The starting design is a 124-residue nanobody set against an XRE-family DNA-binding transcriptional regulator from Flavobacteriaceae, possibly just one domain of it.

Target: MNIIRLKEVLKKKGVTGKELAEKVGVTAGSISNISNGSIPRSETLVKIAQALDVDIRELFVSTKKNKTDNEKLKDAVRNIQEVISSNE

Starting nanobody: QVQLVESGGGLVQAGGSLRLSCAASRRAFVLAPMAWFRQAPGKEREFVAKIGASGGTTTYGDSVKGRFTISRDNAEYLVYLQMDSLKPEDTAVYYCAALDFSYGPSGRTYRTYWGQGTQVTVSS

Computed backbone of the complex, before any changes:
């Protein structure tokens, strides 16, 4: 199972694996292996995220569901109610 | 090959606006934070604005906050500086800069590449 989104992030940013490898100081082969699901050391992940100017969490697939519009509305209503109550 | 070419400078009345452009080579632009600096005669070069490689993070010098806006077009390798509410003290040569990072044997190495500059003159 590949939990790394590096191939997708590189495509979205129009950046080649070779260009990223040069910025990070690793081989292009290392970047290819990571794109195919190899999990590098944390130091390498941080360098990749910094070079791409993204939050490190963007390099991983999400394990959580996105909130629905209804759930977003419920959260907004609760926050308003909490503000009103604190002013009373 | 690293190239940065500014354009859009000129003469403008106080209170007016100008938009500066910086055309960059791919090598200067890809994965690089970009910045604008300015230098008035007899003064040191002053930081104006910086934008992260993704375009999401911007930082401004105190003297230009709220008046200037930096942006980038990553598809065309362009950086812009929108300058509004211009004042005579904004008169300077404006420089585009690429803030390059790489990892070498001793850790992260920094290099700044500079354009040739474009003159902005704000008359009262």
């Amino acid at each position: 199972m590949n939990i790394i989104r590096l191939k997708e992030v590189l495509k979205k940013k129009g950046v080649t694996g070779k260009e990223l490898a040069e910025k990070v100081g690793v081989t292009a082969g290392s970047i290819s292996n990571i794109s195919n699901g190899s999990i590098p050391r944390s130091e390498t992940l941080v360098k990749i995220a910094q070079a791409l100017d993204v939050d490190i969490r963007e390099l991983f697939v999400s394990t959580k569901k996105n909130k629905t519009d209804n759930e977003k509305l419920k959260d907004a209503v609760r926050n308003i109610q909490e503000v009103i109550s604190s002013n009373e | 090959q690293v190239q940065l070419v500014e354009s859009g400078g000129g003469l403008v009345q106080a209170g007016g606006s100008l938009r500066l452009s910086c055309a960059a080579s791919r090598r200067a632009f890809v994965l690089a934070p970009m910045a604008w600096f300015r230098q008035a005669p007899g003064k040191e070069r002053e930081f104006v604005a910086k934008i992260g490689a993704s375009g999401g993070t911007t930082t401004y010098g105190d003297s230009v906050k709220g008046r200037f806006t930096i942006s980038r077009d990553n598809a065309e390798y362009l950086v812009y500086l929108q300058m509004d509410s211009l004042k005579p003290e904004d008169t300077a040569v404006y420089y585009c800069a690429a803030l390059d990072f790489s990892y070498g044997p001793s850790g992260r190495t920094y290099r700044t590449y500079w354009g040739q500059g474009t003159q902005v003159t704000v008359s009262s």

Every complex here is a computed model, and every binding outcome is a prediction rather than a measurement. Numbering runs sequentially along each chain, without an antibody scheme.

In CDR1, the binder's Arg26 forms a salt bridge with target Glu19 and a hydrogen bond to the Gly14 backbone, while Leu31 rests against target Val15, Leu20, Lys23 and Leu52. In CDR2, Ala53 and Ser54 hydrogen-bond to Asp53, in a target loop. In CDR3, Asp100 pairs with target Lys23, and Tyr103 lies on target Val24 and Lys47, hydrogen-bonding to Gln50 and the Lys23 backbone.

Each variant edits the nanobody and is compared with the template, the best design so far.

## Variant 1: S54Q and Y103E

What do S54Q and Y103E do to binding?

Prediction: Decline. Binder Ser54 hydrogen-bonds to target Asp53, and Tyr103 covers target Val24 and Lys47. With a longer amide and a charged carboxylate in their places, no reliable docking emerges. Either edit could be responsible.

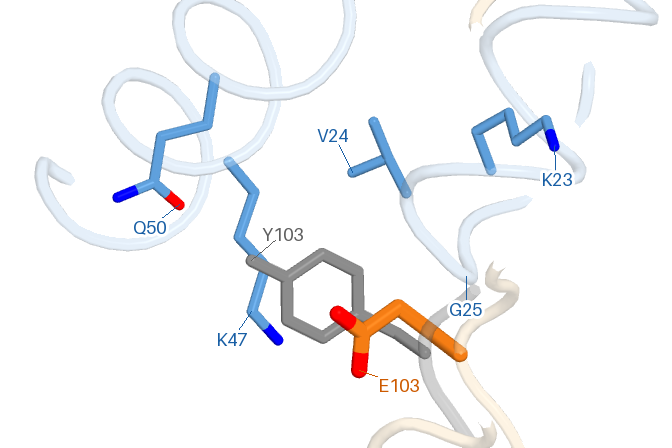
Y103E near target Lys23, Val24, Lys47 and Gln50, with the old side chain gray, the new one orange and target residues blue. Throughout, dashed lines are the polar contacts of just the one model drawn; some don't hold up in repeat predictions, and the text doesn't count them.

## Variant 2: R26F and S102Q

Would swapping the template for the R26F, S102Q variant improve our hit?

Prediction: No, a setback. The model cannot place this variant with confidence. Phenylalanine cannot reproduce Arg26's salt bridge to target Glu19, whereas binder Ser102 only grazes target Glu22 and Lys23. That makes R26F the likelier cause, though this pair cannot prove it.

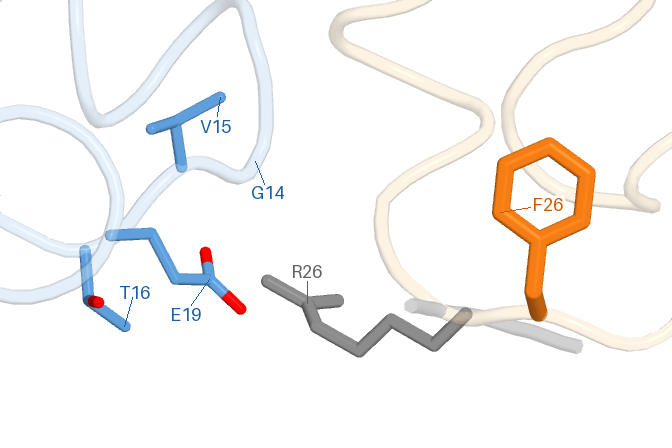
R26F beside target Gly14, Val15, Thr16 and Glu19.

## Variant 3: R26Y and S54H

Are R26Y and S54H together a gain or a loss?

Prediction: Seemingly a large loss. The edits replace the binder's polar partners for target Glu19 and Asp53 with rings, and the binding mode becomes uncertain. Disturbing two attachment points at once may explain the size of the drop.

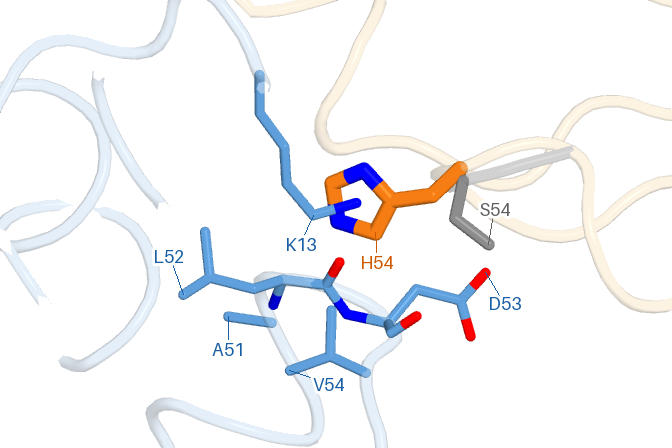
S54H laid onto the template's pose, near target Lys13, Leu52 and Asp53.

## Variant 4: S54L

What verdict describes the effect of S54L?

Prediction: Decline. Leucine adds bulk and removes the hydroxyl that binder Ser54 offers target Asp53, and no dependable pose remains. A greasy side chain is probably a poor neighbor for that carboxylate.

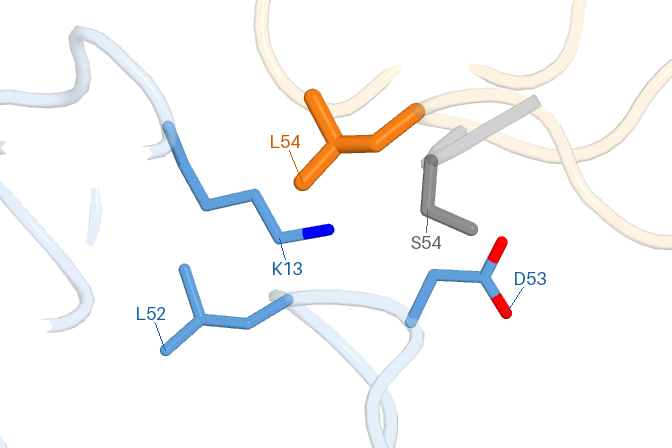
S54L next to target Lys13, Leu52 and Asp53.

## Variant 5: S54R

Would S54R improve on the template?

Prediction: No, a step back. Arginine could in principle pair with target Asp53, yet serine's hydrogen bonds give way to an uncertain fit. Taken with leucine, this suggests that the position needs a compact side chain more than an opposite charge.

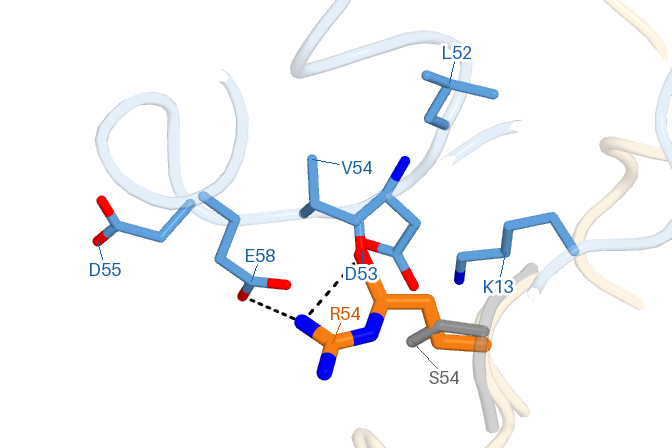
S54R among target Lys13, Asp53, Asp55 and Glu58.

## Variant 6: A53Q and Y103E

Do A53Q and Y103E help or hurt binding?

Prediction: They seem to hurt badly. Binder Ala53 sits against target Asp53, and Tyr103 spreads over target Val24 and Lys47; their polar replacements leave no convincing complex. Both variants containing Y103E fall behind, which casts suspicion on it without isolating it.

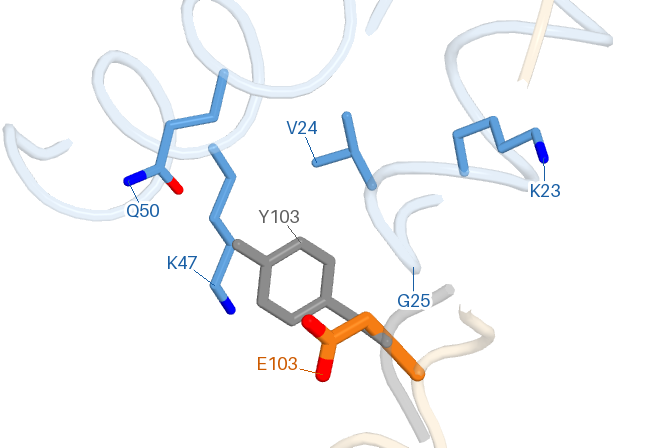
Y103E overlaid on the template's pose, by target Val24, Lys47 and Gln50.

## Variant 7: R26Y

What follows from R26Y alone?

Prediction: Decline. Tyrosine lacks the charge with which binder Arg26 engages target Glu19, and its hydroxyl seems a poor substitute, since the docking becomes unreliable. The drop is smaller than in variant 3, hinting that S54H adds a cost of its own.

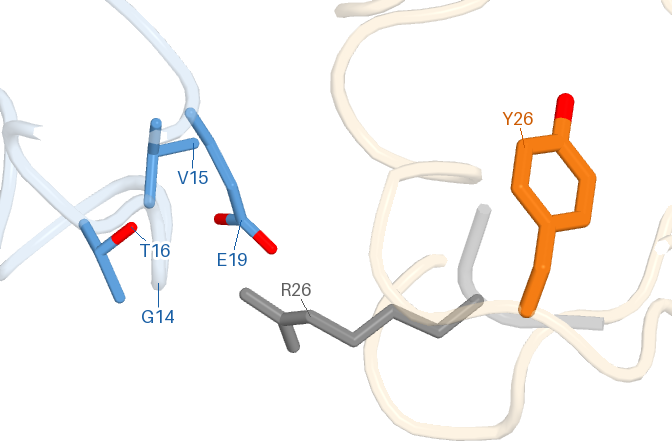
R26Y alongside target Gly14, Val15 and Glu19.

## Variant 8: L31F

Would trading the template for the L31F variant improve our hit?

Prediction: Yes, a large improvement. Binder Phe31 keeps leucine's contacts with target Val15, Leu20 and Lys23, gives up Leu52, and reaches Glu19 and Ala51. The broader ring probably fills this patch between helices more completely.

CDR3 adjusts too. Binder Phe101 settles against target Lys23 and Ala51, and Tyr103 exchanges its hydrogen bond to the Lys23 backbone for one to the Lys47 backbone. L31F enters the template.

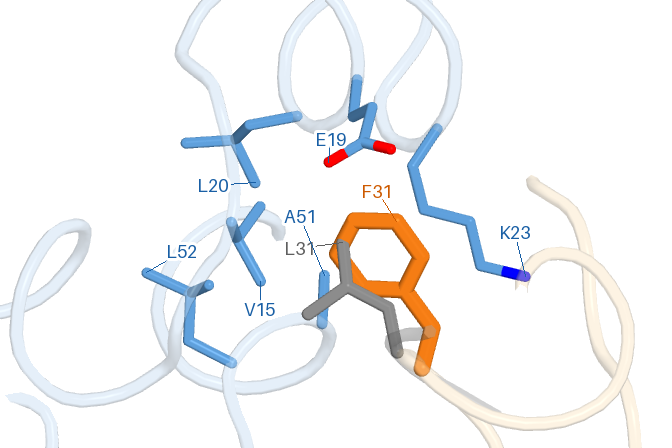
L31F amid target Val15, Glu19, Leu20, Lys23, Ala51 and Leu52.

## Variant 9: F31Q

Is F31Q a gain or a loss?

Prediction: Apparently a heavy loss. Binder Phe31 covers nonpolar surface on target Val15, Leu20 and Ala51, but with glutamine the nanobody finds no secure seat. Burying an amide there likely costs water interactions that the patch cannot repay.

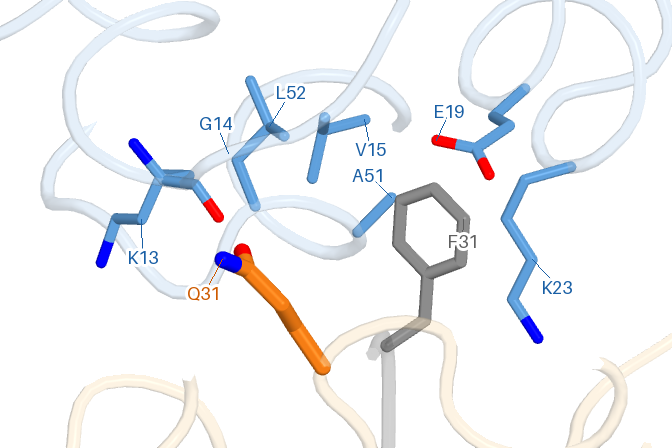
F31Q superimposed on the template's pose, near target Val15, Lys23 and Ala51.

## Variant 10: G52S and Y103F

Which word sums up G52S with Y103F?

Prediction: Improvement. Binder Gly52 hardly reaches target Asp53, whereas serine hydrogen-bonds to it. Phe103 gives up tyrosine's hydrogen bonds to target Lys47 and Gln50, but lies against Val24, Lys47, Gln50 and Ala51. The new hydrogen bond and the wider packing could each help, so credit cannot be divided. Both edits carry forward.

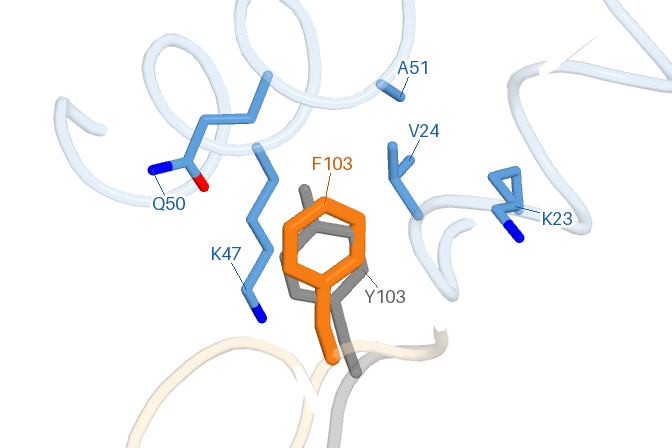
Y103F against target Val24, Lys47, Gln50 and Ala51.

## Variant 11: V30F

Would V30F give us a better binder than the template?

Prediction: No, a setback. Binder Val30 only brushes target Val15, and phenylalanine makes firmer contact. However, binder Arg27 now approaches the like-charged target Lys23, and Phe101 leaves target Ala51. These shifts may outweigh the local gain in packing.

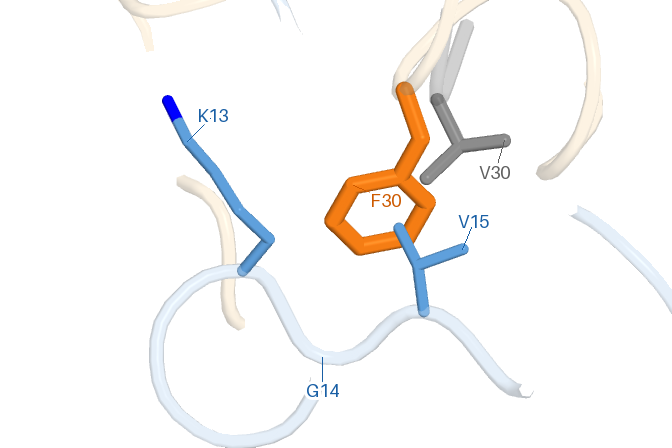
V30F near target Lys13, Gly14 and Val15.

## Variant 12: F103H

Does F103H count as a gain or a loss?

Prediction: Seemingly a steep loss. Binder His103 keeps target Val24 and Lys47 and recovers the backbone hydrogen bond with Lys23, but loses Gln50 and Ala51. A smaller, more polar ring apparently covers too little of this surface.

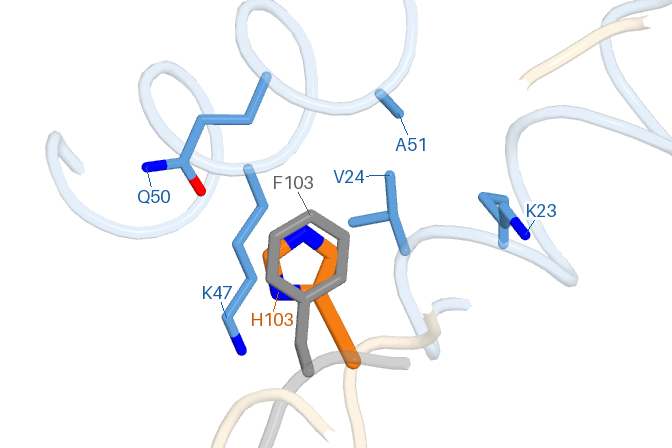
F103H beside target Lys23, Val24, Lys47, Gln50 and Ala51.

## Variant 13: F31Y and S54N

How do F31Y and S54N affect binding?

Prediction: Decline, and a large one. No trustworthy pose survives. Tyrosine may push a hydroxyl into the nonpolar patch around target Leu20 that binder Phe31 occupies, and asparagine may crowd target Asp53 where serine fits. The two effects cannot be separated.

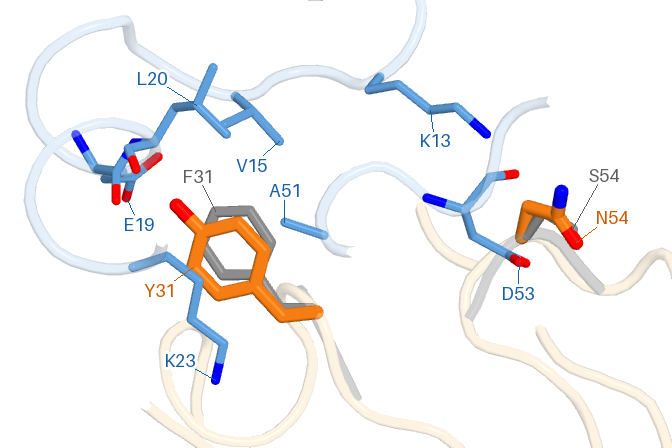
F31Y and S54N laid onto the template's pose, near target Val15, Leu20, Ala51 and Asp53.

## Variant 14: R27V

Would exchanging the template for the R27V variant improve our hit?

Prediction: No, a major setback. Binder Arg27 only skims target Glu22, and valine makes no lasting contact. So small a contact change does not explain the drop; long-range attraction or the shape of CDR1 might be involved.

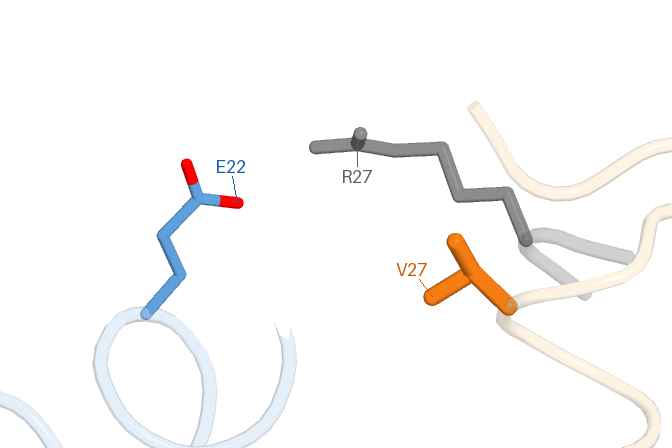
R27V near target Glu22.

## Variant 15: R26Y and S54A

Do R26Y and S54A bring a gain or a loss?

Prediction: A large loss, it seems. Binder Tyr26 has no steady hold on the target, so the links to Gly14 and Glu19 disappear. Binder Ala54 keeps its packing and backbone hydrogen bond to target Asp53, but loses the hydroxyl's bond. R26Y is already unfavorable alone, leaving alanine's share uncertain.

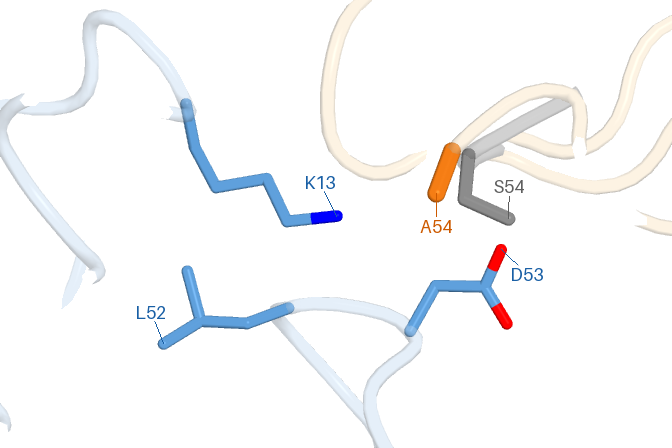
S54A by target Lys13, Leu52 and Asp53.

## Variant 16: A53F

What verdict fits the effect of A53F?

Prediction: Improvement. Binder Phe53 preserves alanine's packing and backbone hydrogen bond to target Asp53, and extends to target Val15 and Leu52. The added nonpolar contact probably outweighs binder Phe101 slipping off target Ala51. A53F joins the template.

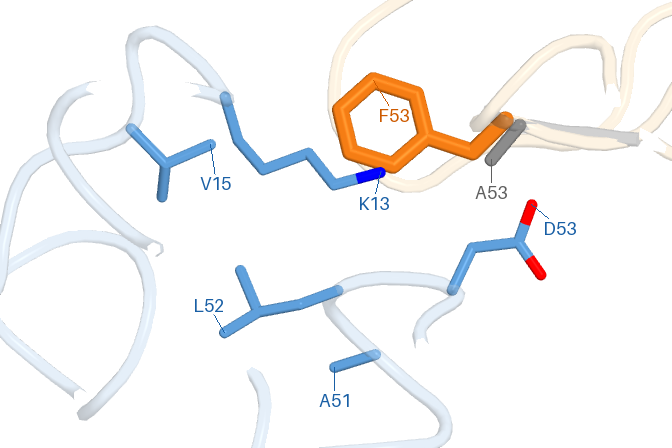
A53F against target Val15, Leu52 and Asp53.

## Variant 17: F103Q

Would F103Q be an advance on the template?

Prediction: No, a severe setback. Binder Gln103 retains target Val24 and Lys47 but, like histidine, misses Gln50 and Ala51. Binder Phe53 also loses target Val15, suggesting that a broad ring at 103 helps seat the rest of the interface.

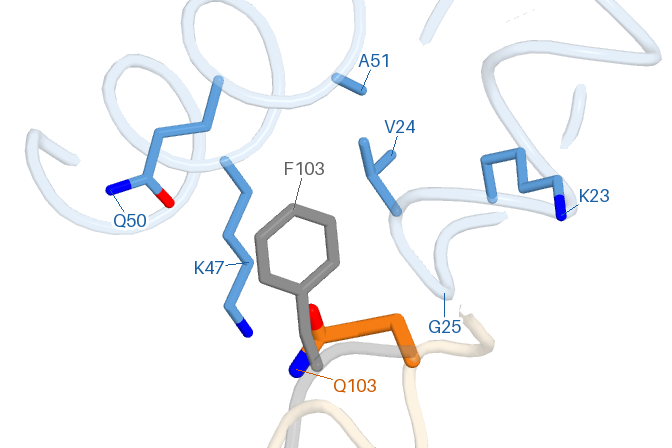
F103Q near target Val24, Lys47, Gln50 and Ala51.

## Variant 18: F31V and F103L

Are F31V and F103L a gain or a loss?

Prediction: Seemingly a substantial loss. The binder's rings over target Leu20 and Val24 become smaller aliphatic groups, and the model settles on no clear arrangement. Hydrophobicity alone appears insufficient at one or both positions; size and shape probably matter too.

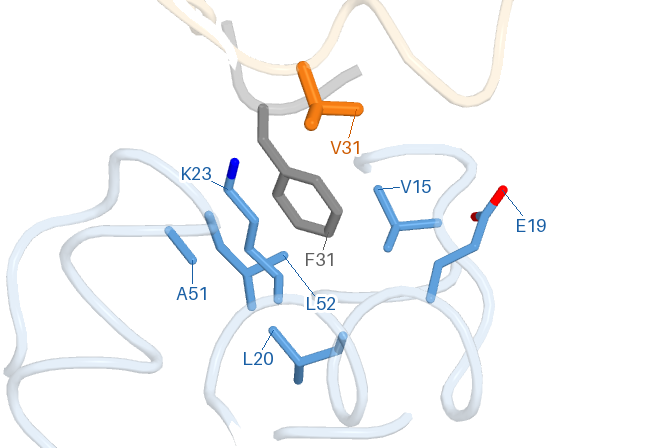
F31V overlaid on the template's pose, among target Val15, Leu20, Lys23 and Ala51.

## Variant 19: F31S and S52V

What is the consequence of F31S with S52V?

Prediction: Decline, by a wide margin. Serine is too small to replace binder Phe31's packing on target Val15, Leu20 and Ala51, and valine lacks the hydroxyl that Ser52 offers target Asp53. The pose becomes doubtful, and either change could contribute.

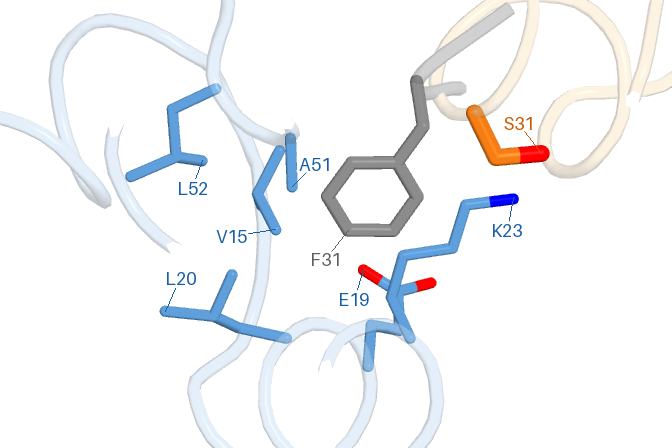
F31S superimposed on the template's pose, near target Val15, Leu20 and Ala51.

## What the target wants

The best design overall carries L31F, G52S, A53F and Y103F. It is predicted to bind far better than the start, with a confidently modeled interface.

Final nanobody: QVQLVESGGGLVQAGGSLRLSCAASRRAFVFAPMAWFRQAPGKEREFVAKISFSGGTTTYGDSVKGRFTISRDNAEYLVYLQMDSLKPEDTAVYYCAALDFSFGPSGRTYRTYWGQGTQVTVSS

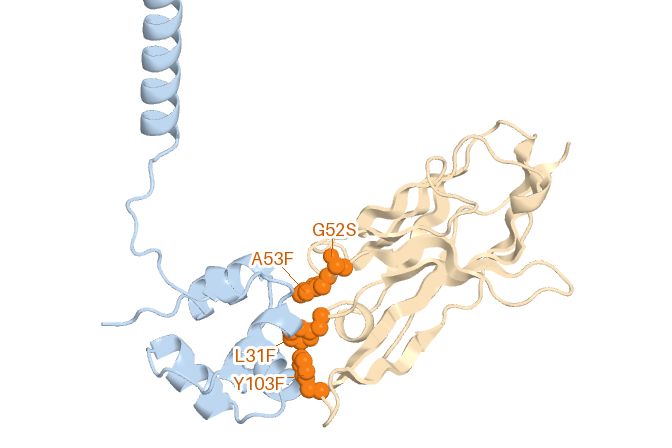
The whole final complex, with the target pale blue, the binder pale orange and the side chains that differ from the start as orange spheres.

The predictions favor phenylalanine at three binder positions: 31, over target Val15, Leu20 and Ala51 and the stems of Glu19 and Lys23; 53, against target Val15 and Leu52; and 103, across target Val24, Lys47, Gln50 and Ala51.

Around these rings, they favor matched polar partners: binder Arg26 for target Glu19 and the Gly14 backbone, and small hydroxyls at 52 and 54 for target Asp53, although Ser52 is never tested alone. Binder Asp100 and Phe101 engage target Lys23, but neither is varied. Arg27 appears worth keeping despite its slight contact.

The predictions argue against small or polar replacements for the rings at 31 and 103, bulky side chains at 54, and loss of either CDR1 arginine. They also disfavor a ring at 30, where extra packing comes with like charges drawing together.